# Interface mutations in a minibinder against a bacterial twin-arginine translocation pathway signal protein

The target, a bacterial protein annotated as a twin-arginine translocation pathway signal, is represented by this sequence: MISRRDALQRLTLLLGGALSAQLTAGVLGQVINLGPSVPISAAQQKLLTELADTIIPTTDTPGAKAAGAEQFIIRVMRDCYVLEDQEAFYAGLSKLEDDCHRLHNQSFVDLDAPRRHELVKQTAISNKAFFHRLRELTVTGYFCSEIGATKALEYLPIPGRFEGDVPFKPGQKAWAL

The starting design is a 63-residue minibinder: GFHVRKFFLPGAQTLEEALIYVKEILERLIRELERKGSPEYKIQTLKSLKKIIEARMKKVFNG

Co-folded model of the target and the binder:
Amino acid sequence: MISRRDALQRLTLLLGGALSAQLTAGVLGQVINLGPSVPISAAQQKLLTELADTIIPTTDTPGAKAAGAEQFIIRVMRDCYVLEDQEAFYAGLSKLEDDCHRLHNQSFVDLDAPRRHELVKQTAISNKAFFHRLRELTVTGYFCSEIGATKALEYLPIPGRFEGDVPFKPGQKAWAL
Amino acid sequence: GFHVRKFFLPGAQTLEEALIYVKEILERLIRELERKGSPEYKIQTLKSLKKIIEARMKKVFNG
Repeated sequence: MISRRDALQRLTLLLGGALSAQLTAGVLGQVINLGPSVPISAAQQKLLTELADTIIPTTDTPGAKAAGAEQFIIRVMRDCYVLEDQEAFYAGLSKLEDDCHRLHNQSFVDLDAPRRHELVKQTAISNKAFFHRLRELTVTGYFCSEIGATKALEYLPIPGRFEGDVPFKPGQKAWAL
Repeated sequence: GFHVRKFFLPGAQTLEEALIYVKEILERLIRELERKGSPEYKIQTLKSLKKIIEARMKKVFNG
């Protein structure tokens, strides 16, 4: 069971730096206890970054890498999913890297774009549950970011900080911390 | 204009369709957390993200 204190701290971490200082200060008087979580290595973070870039690449508009979608994925997995679901997700990440080494004798981050595309297409078939979760989180992180929607809309403030007439400025990420 | 990569976004070809897809993801995640009896703050966080997406949808759909 997550304590009230843990719950508020996880909300702060999930929303990143978009929460107001007043809401965050009310929570941070206590040590954050996030419960059990799967540690993620620097290599896994880089792998997620390049996978997100493969799903929503940079074109004439910024892609998921520029939006920091991997940070959204990491934080949502840590803060919103039980340990079993986290383990399954990161096992799927490991399997993709193992397949990459078997097929190409390289890590995914070292592949060129056509080979990255091919491997992700293969993963969408062979590890459907992992791919669907990866895609859902990538897309959600992208379109919740200021970059993903600034071409069409001004970003509204995060609810814990929402004060009606507070101006939103382009470049503010709702989920970055 | 607005360019949404549909490389791995099945069924979404426009910004409007992509936003609908994200709203549906958030709704599913909210229902999952509600069914599990998850702490209210997690549910409210996702509902707040959904409201942001809905506001963006209104801007895109209405002009």

The site is largely helical. The binder's N-terminal loop lies against target residues including Ile55, His117 and Phe131, while its two helices cover the stretch from Arg135 to Ser145 and reach Asp79 and Cys80. All structures and effects on binding described here are computed, not measured. Each mutant is made from, and compared with, the best design so far, called the reference.

## 1. A55V

A55V is predicted to leave the stability of the complex essentially unchanged. Neither alanine nor valine at this helix 2 position makes a steady target contact. The pose shifts, bringing binder Leu29 against target Tyr81 and breaking the hydrogen bond from binder Tyr21 to target Arg135. The starting design remains the reference.

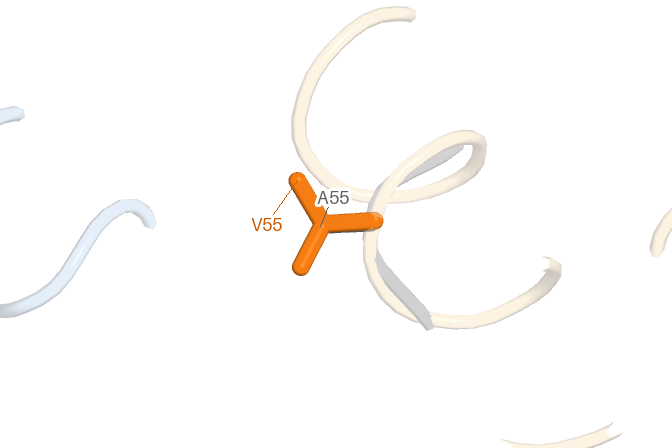
A55V, with the old side chain in gray and the new in orange; target residues, blue in other close-ups, are too distant to be drawn. Here and below, any dashes link polar atoms that lie close in one sampled model; the discussion ignores those that don't recur across predictions.

## 2. L29R

Following L29R, the binder is expected to bind more strongly. Leu29, in helix 1, only grazes target Tyr81, whereas arginine rests against it and hydrogen-bonds to the backbone of target Cys80. A long side chain with a polar tip probably suits this spot because it offers both packing and a donor for a backbone carbonyl, although the pose also shifts. L29R is carried forward.

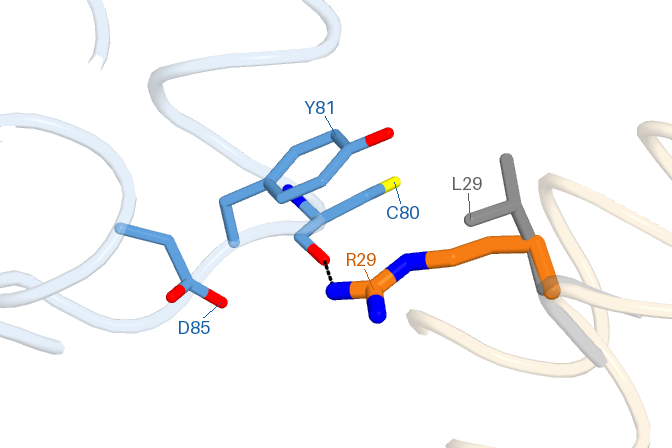
L29R with target Cys80, Tyr81 and Asp85, the old binder superposed on the new pose.

## 3. R5P

Modelled binding under R5P is improved. Arg5, in the binder's loop, hydrogen-bonds to target His117 and the backbone of Thr54. Proline gives up these bonds but stays against His117 and adds packing on target Pro57. As the pose adjusts, binder Phe7 reaches target Ile125 and binder Arg56 reaches target Leu153. Proline's ring may help by restricting the loop to a shape that fits. R5P joins the reference.

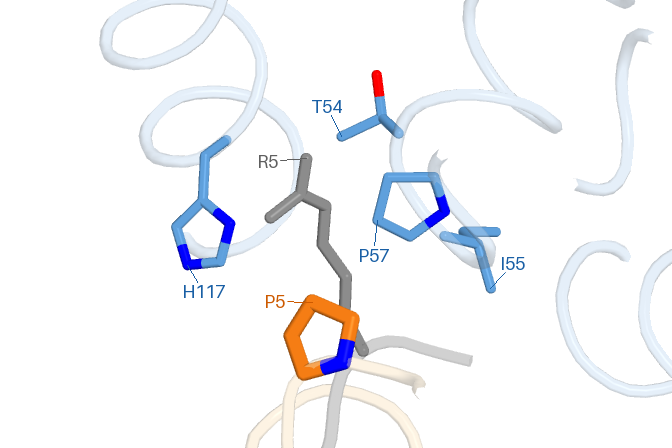
R5P with target Thr54, Ile55, Pro57 and His117.

## 4. L49G

The L49G mutant's predicted affinity probably sinks below that of the reference. Leu49, in helix 2, sits against target Phe72 and Cys144, while glycine hardly reaches Cys144 and the pose shifts. Lost hydrophobic packing is a likely cause, perhaps compounded by glycine's low helix propensity. Leucine is retained.

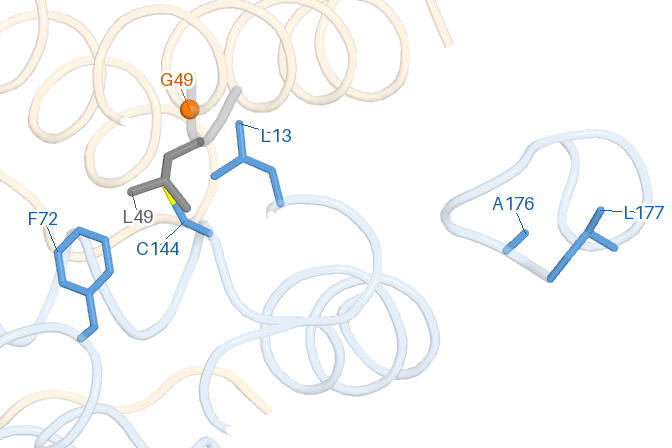
L49G with target residues including Phe72 and Cys144.

## 5. I53G

The I53G mutant is predicted to bind far worse. Ile53, one turn along helix 2 from Leu49, covers target Phe143 and Cys144. The mutant cannot be placed reliably on the target, so its contacts are unknown, but removing this side chain plausibly leaves a gap over a hydrophobic patch and weakens the helix. The reference keeps Ile53.

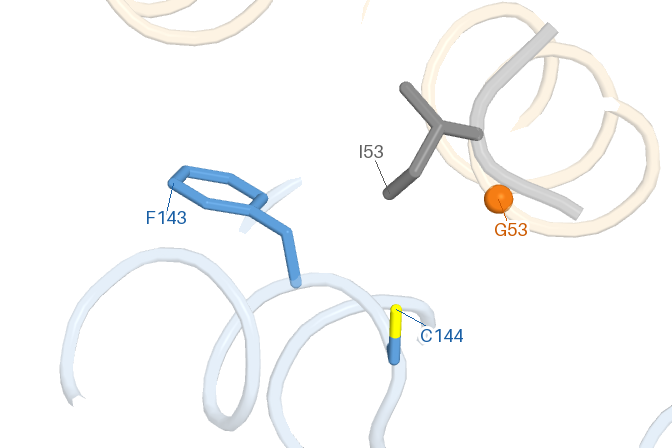
I53G laid onto the earlier design's pose, with target Phe143 and Cys144.

## 6. F8H

Given F8H, computed binding drops sharply. Phe8, in the binder's loop, nestles among target Thr54, Ile55, His117, Val120, Lys121 and Phe131, and its backbone hydrogen-bonds to target Arg135. Histidine keeps only a glancing contact with Arg135. In the shifted pose, binder Gly1 loses its bond to target Thr61, and binder Phe2 leaves target Tyr142 and Phe143. The smaller, more polar ring appears unable to anchor the loop in this largely hydrophobic pocket, and the mutation is discarded.

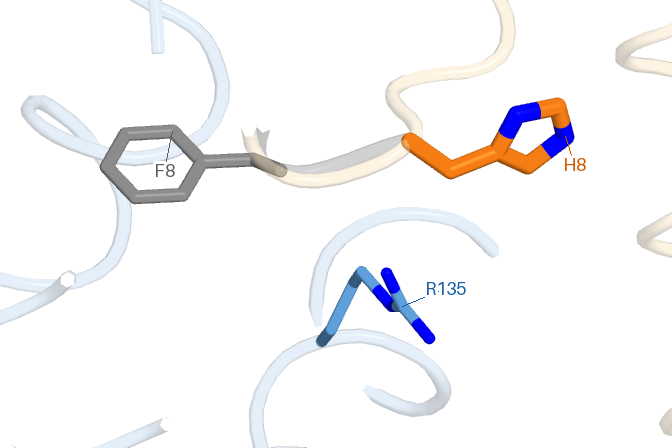
F8H with target Arg135, the old binder superposed on the new pose.

## 7. R56V

R56V is predicted to destabilize the complex greatly. From helix 2, Arg56 hydrogen-bonds to the backbone of target Phe143 and Ser145 and lies along Ala149 and Leu153. Valine merely brushes target Ala152, and binder Leu15 and Val60 also lose contact with target Leu153. The likely explanation is that valine has neither arginine's reach nor its side-chain donors. Arg56 stays.

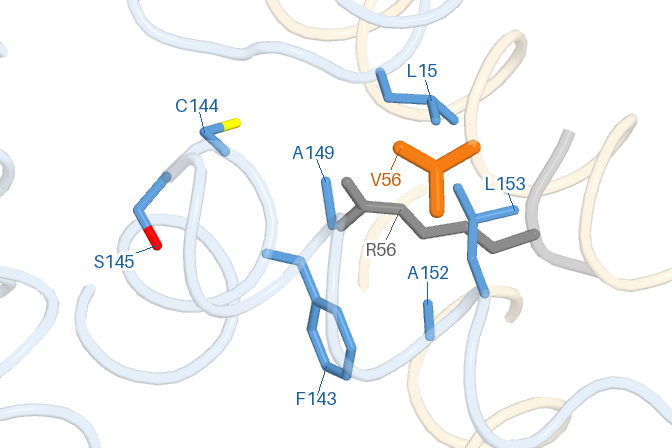
R56V with target residues including Phe143, Ser145, Ala149, Ala152 and Leu153.

## 8. G1D

Following G1D, the binder is expected to bind much more weakly. The backbone of its N-terminal Gly1 hydrogen-bonds to target Asp60 and Thr61, whereas aspartate finds no stable partner. Binder Phe2, Pro5 and Phe7 each lose some packing too. Repulsion from target Asp60, or simply the presence of a side chain, may displace the terminus. Gly1 is kept.

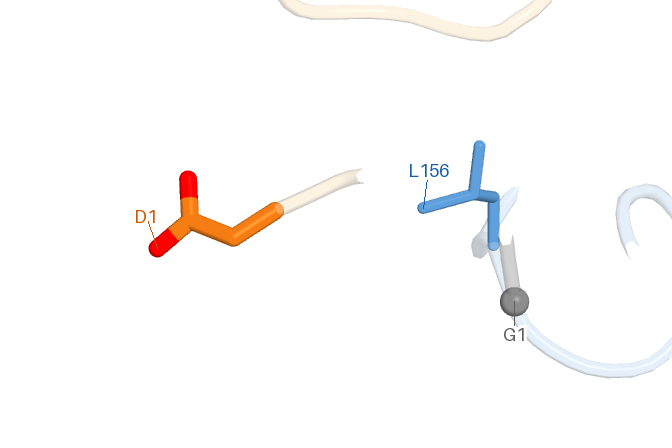
G1D with target Leu156, the old binder superposed on the new pose.

## 9. F7D

Modelled binding under F7D is preserved. Phe7, in the binder's loop, leans on target Lys121 and Ile125. Aspartate instead forms a salt bridge with Lys121 and a hydrogen bond to target His117, while binder Leu15 and Arg56 move off target Leu153. The polar gains seem to balance the lost packing, and the reference is unchanged.

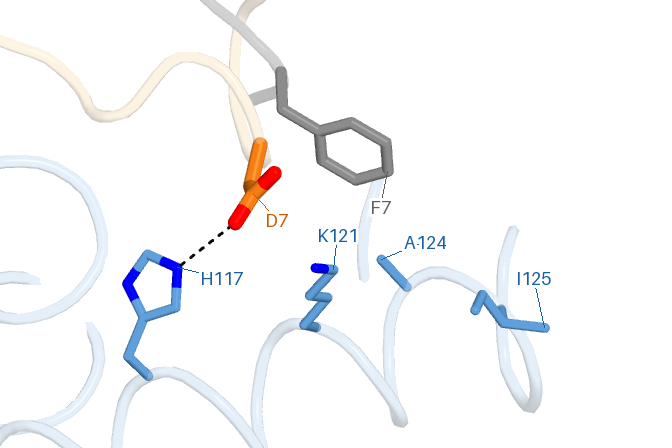
F7D with target His117, Lys121, Ala124 and Ile125.

## 10. F7R/Y41I

The F7R/Y41I mutant's predicted affinity probably falls far below that of the reference. In the loop, Arg7 hydrogen-bonds to target His117 but loses the packing on Lys121 and Ile125. In helix 2, Tyr41 contacts target Leu28 and Leu34, whereas isoleucine only skims target Gln30. The backbone bonds from binder Gly1 to target Thr61 and from binder Phe8 to target Arg135 also disappear. A positive charge near Lys121 could be unsettling the loop, but neither mutation is tested alone. Neither is kept.

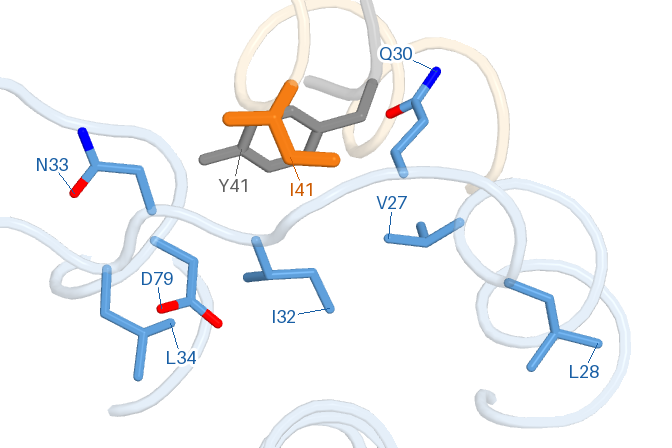
Y41I with target residues including Leu28, Gln30, Leu34 and Asp79.

## 11. E40W/L49I

The E40W/L49I mutant is predicted to bind far worse. Both positions lie in helix 2. Glu40 has a marginal contact with the target's Arg5, and tryptophan has no steady one; Ile49 meets target Phe72 and Cys144, as leucine does. These local contacts do not explain the result. The pose shifts, however, separating binder Leu26 from target Thr140 and binder Leu15 and Arg56 from target Leu153. The bulky tryptophan, the β-branched isoleucine or both could be responsible, and the pair is discarded.

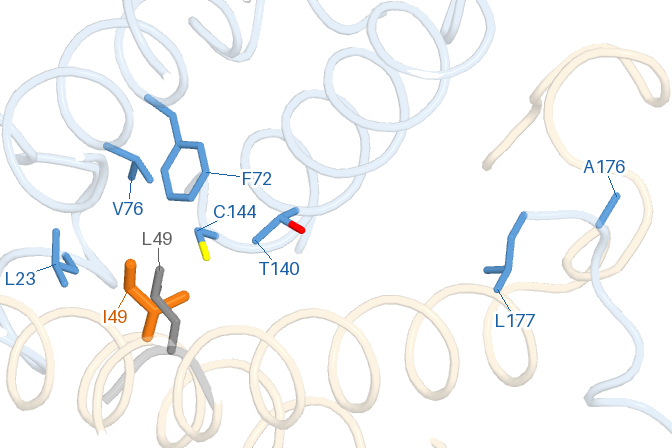
L49I with target residues including Phe72, Val76, Thr140 and Cys144.

## 12. I52T

Given I52T, computed binding stays level. Neither isoleucine nor threonine at this helix 2 position engages the target consistently, which probably explains why a smaller, more polar residue is tolerated. The reference stands.

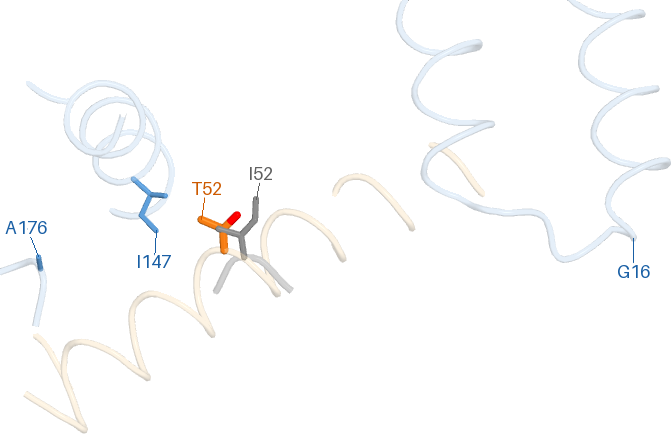
I52T with target Gly16, Ile147 and Ala176.

## 13. Y41G

Y41G is predicted to leave the complex about as stable as before. Tyrosine's packing against target Leu28 and Leu34 is lost, and glycine scarcely touches target Thr24. That packing therefore seems to contribute little: a visible contact need not be an important one. The mutation is not adopted.

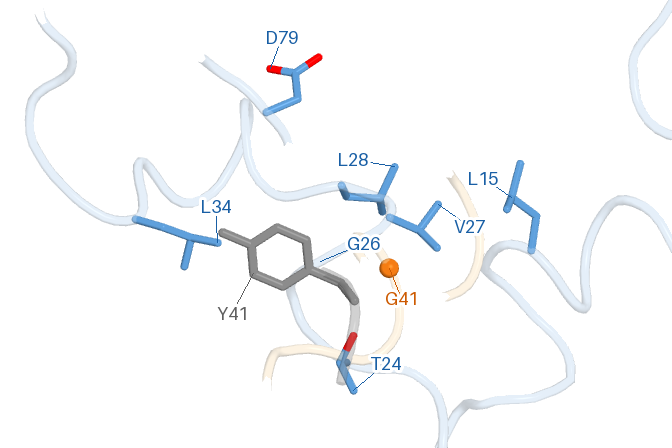
Y41G with target residues including Thr24, Leu28 and Leu34.

## 14. Y41L

Following Y41L, the binder is expected to bind about as strongly as before. Leucine lies against target Thr12 and Ile32 in place of Leu28 and Leu34. Together with Y41G, this suggests a permissive position and casts suspicion on F7R in the F7R/Y41I pair, though a penalty specific to isoleucine remains possible. Tyr41 stays in the reference.

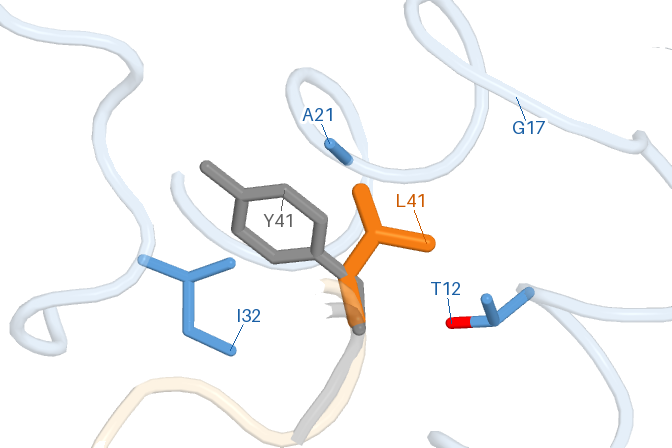
Y41L with target Thr12, Gly17, Ala21 and Ile32, the old binder superposed on the new pose.

## 15. F7E/L9F

Modelled binding under F7E/L9F is improved. In the binder's loop, Glu7 trades packing on target Lys121 and Ile125 for a salt bridge with Lys121 and a hydrogen bond to His117. Leu9 rests only on target Arg135, while phenylalanine also reaches Ile55, Ile56 and Val139. Some packing is lost elsewhere, including that of binder Phe8 on target Thr54. Because the similar F7D is neutral, the larger ring at position 9 is a plausible contributor, but no mutant separates the two effects. Both mutations are carried forward.

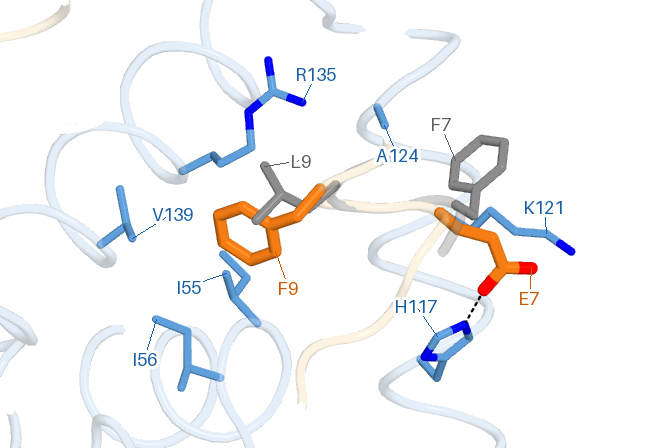
F7E/L9F with target residues including Ile55, Ile56, His117, Lys121, Arg135 and Val139.

## 16. L46F

The L46F mutant's predicted affinity probably rises above that of the reference. Leu46, in helix 2, contacts target Cys80. With a shift in pose, phenylalanine keeps that contact and extends to target Val76, so the larger ring appears to cover this nonpolar surface more fully. L46F is retained.

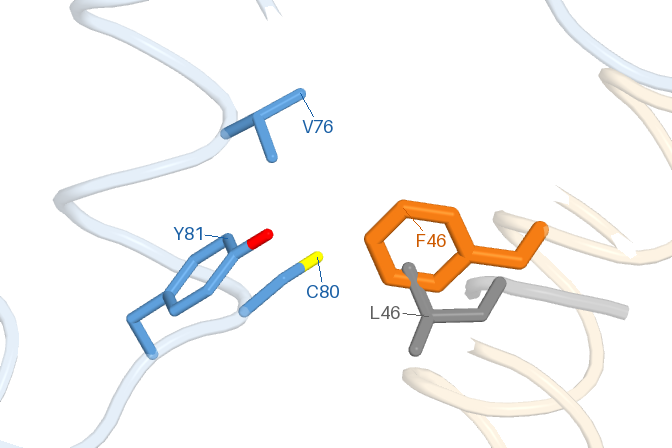
L46F with target Val76, Cys80 and Tyr81.

## The best design and the target's preferences

The best design, R5P/F7E/L9F/L29R/L46F, has a confidently modelled interface and is predicted to bind far better than the start. Its sequence is: GFHVPKEFFPGAQTLEEALIYVKEILERRIRELERKGSPEYKIQTFKSLKKIIEARMKKVFNG

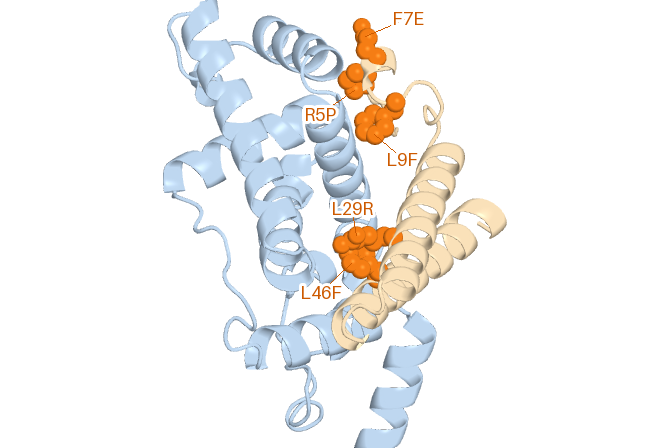
The final complex, with the target in pale blue, the binder in pale orange and the side chains that differ from the start as orange spheres.

The predictions favor a binder whose N-terminal loop lies closely along the target. This means glycine at position 1 beside target Asp60 and Thr61, proline at 5 against target Pro57 and His117, and phenylalanine at 8 in the pocket lined by target Ile55, Val120 and Phe131. Position 7, next to target Lys121, accepts phenylalanine or an acidic residue, and glutamate there is favored in combination with phenylalanine at 9.

On the helices, the predictions favor the hydrophobic Phe46, Leu49 and Ile53 over the surface formed by target Phe72, Val76, Cys80, Phe143 and Cys144, flanked by arginines at 29 and 56 that reach the target backbone. Helix 1 also supplies nonpolar packing on target Val139, Thr140 and Phe143 and a salt bridge from Arg28 to target Glu136, although no mutant tests these directly. Binder positions 41, 52 and 55 tolerate the single mutations tried.

The changes to avoid, according to the predictions, are aspartate at position 1, histidine at 8, glycine at 49 or 53 and valine at 56, along with the pairs F7R/Y41I and E40W/L49I, in which the individual contributions remain unresolved.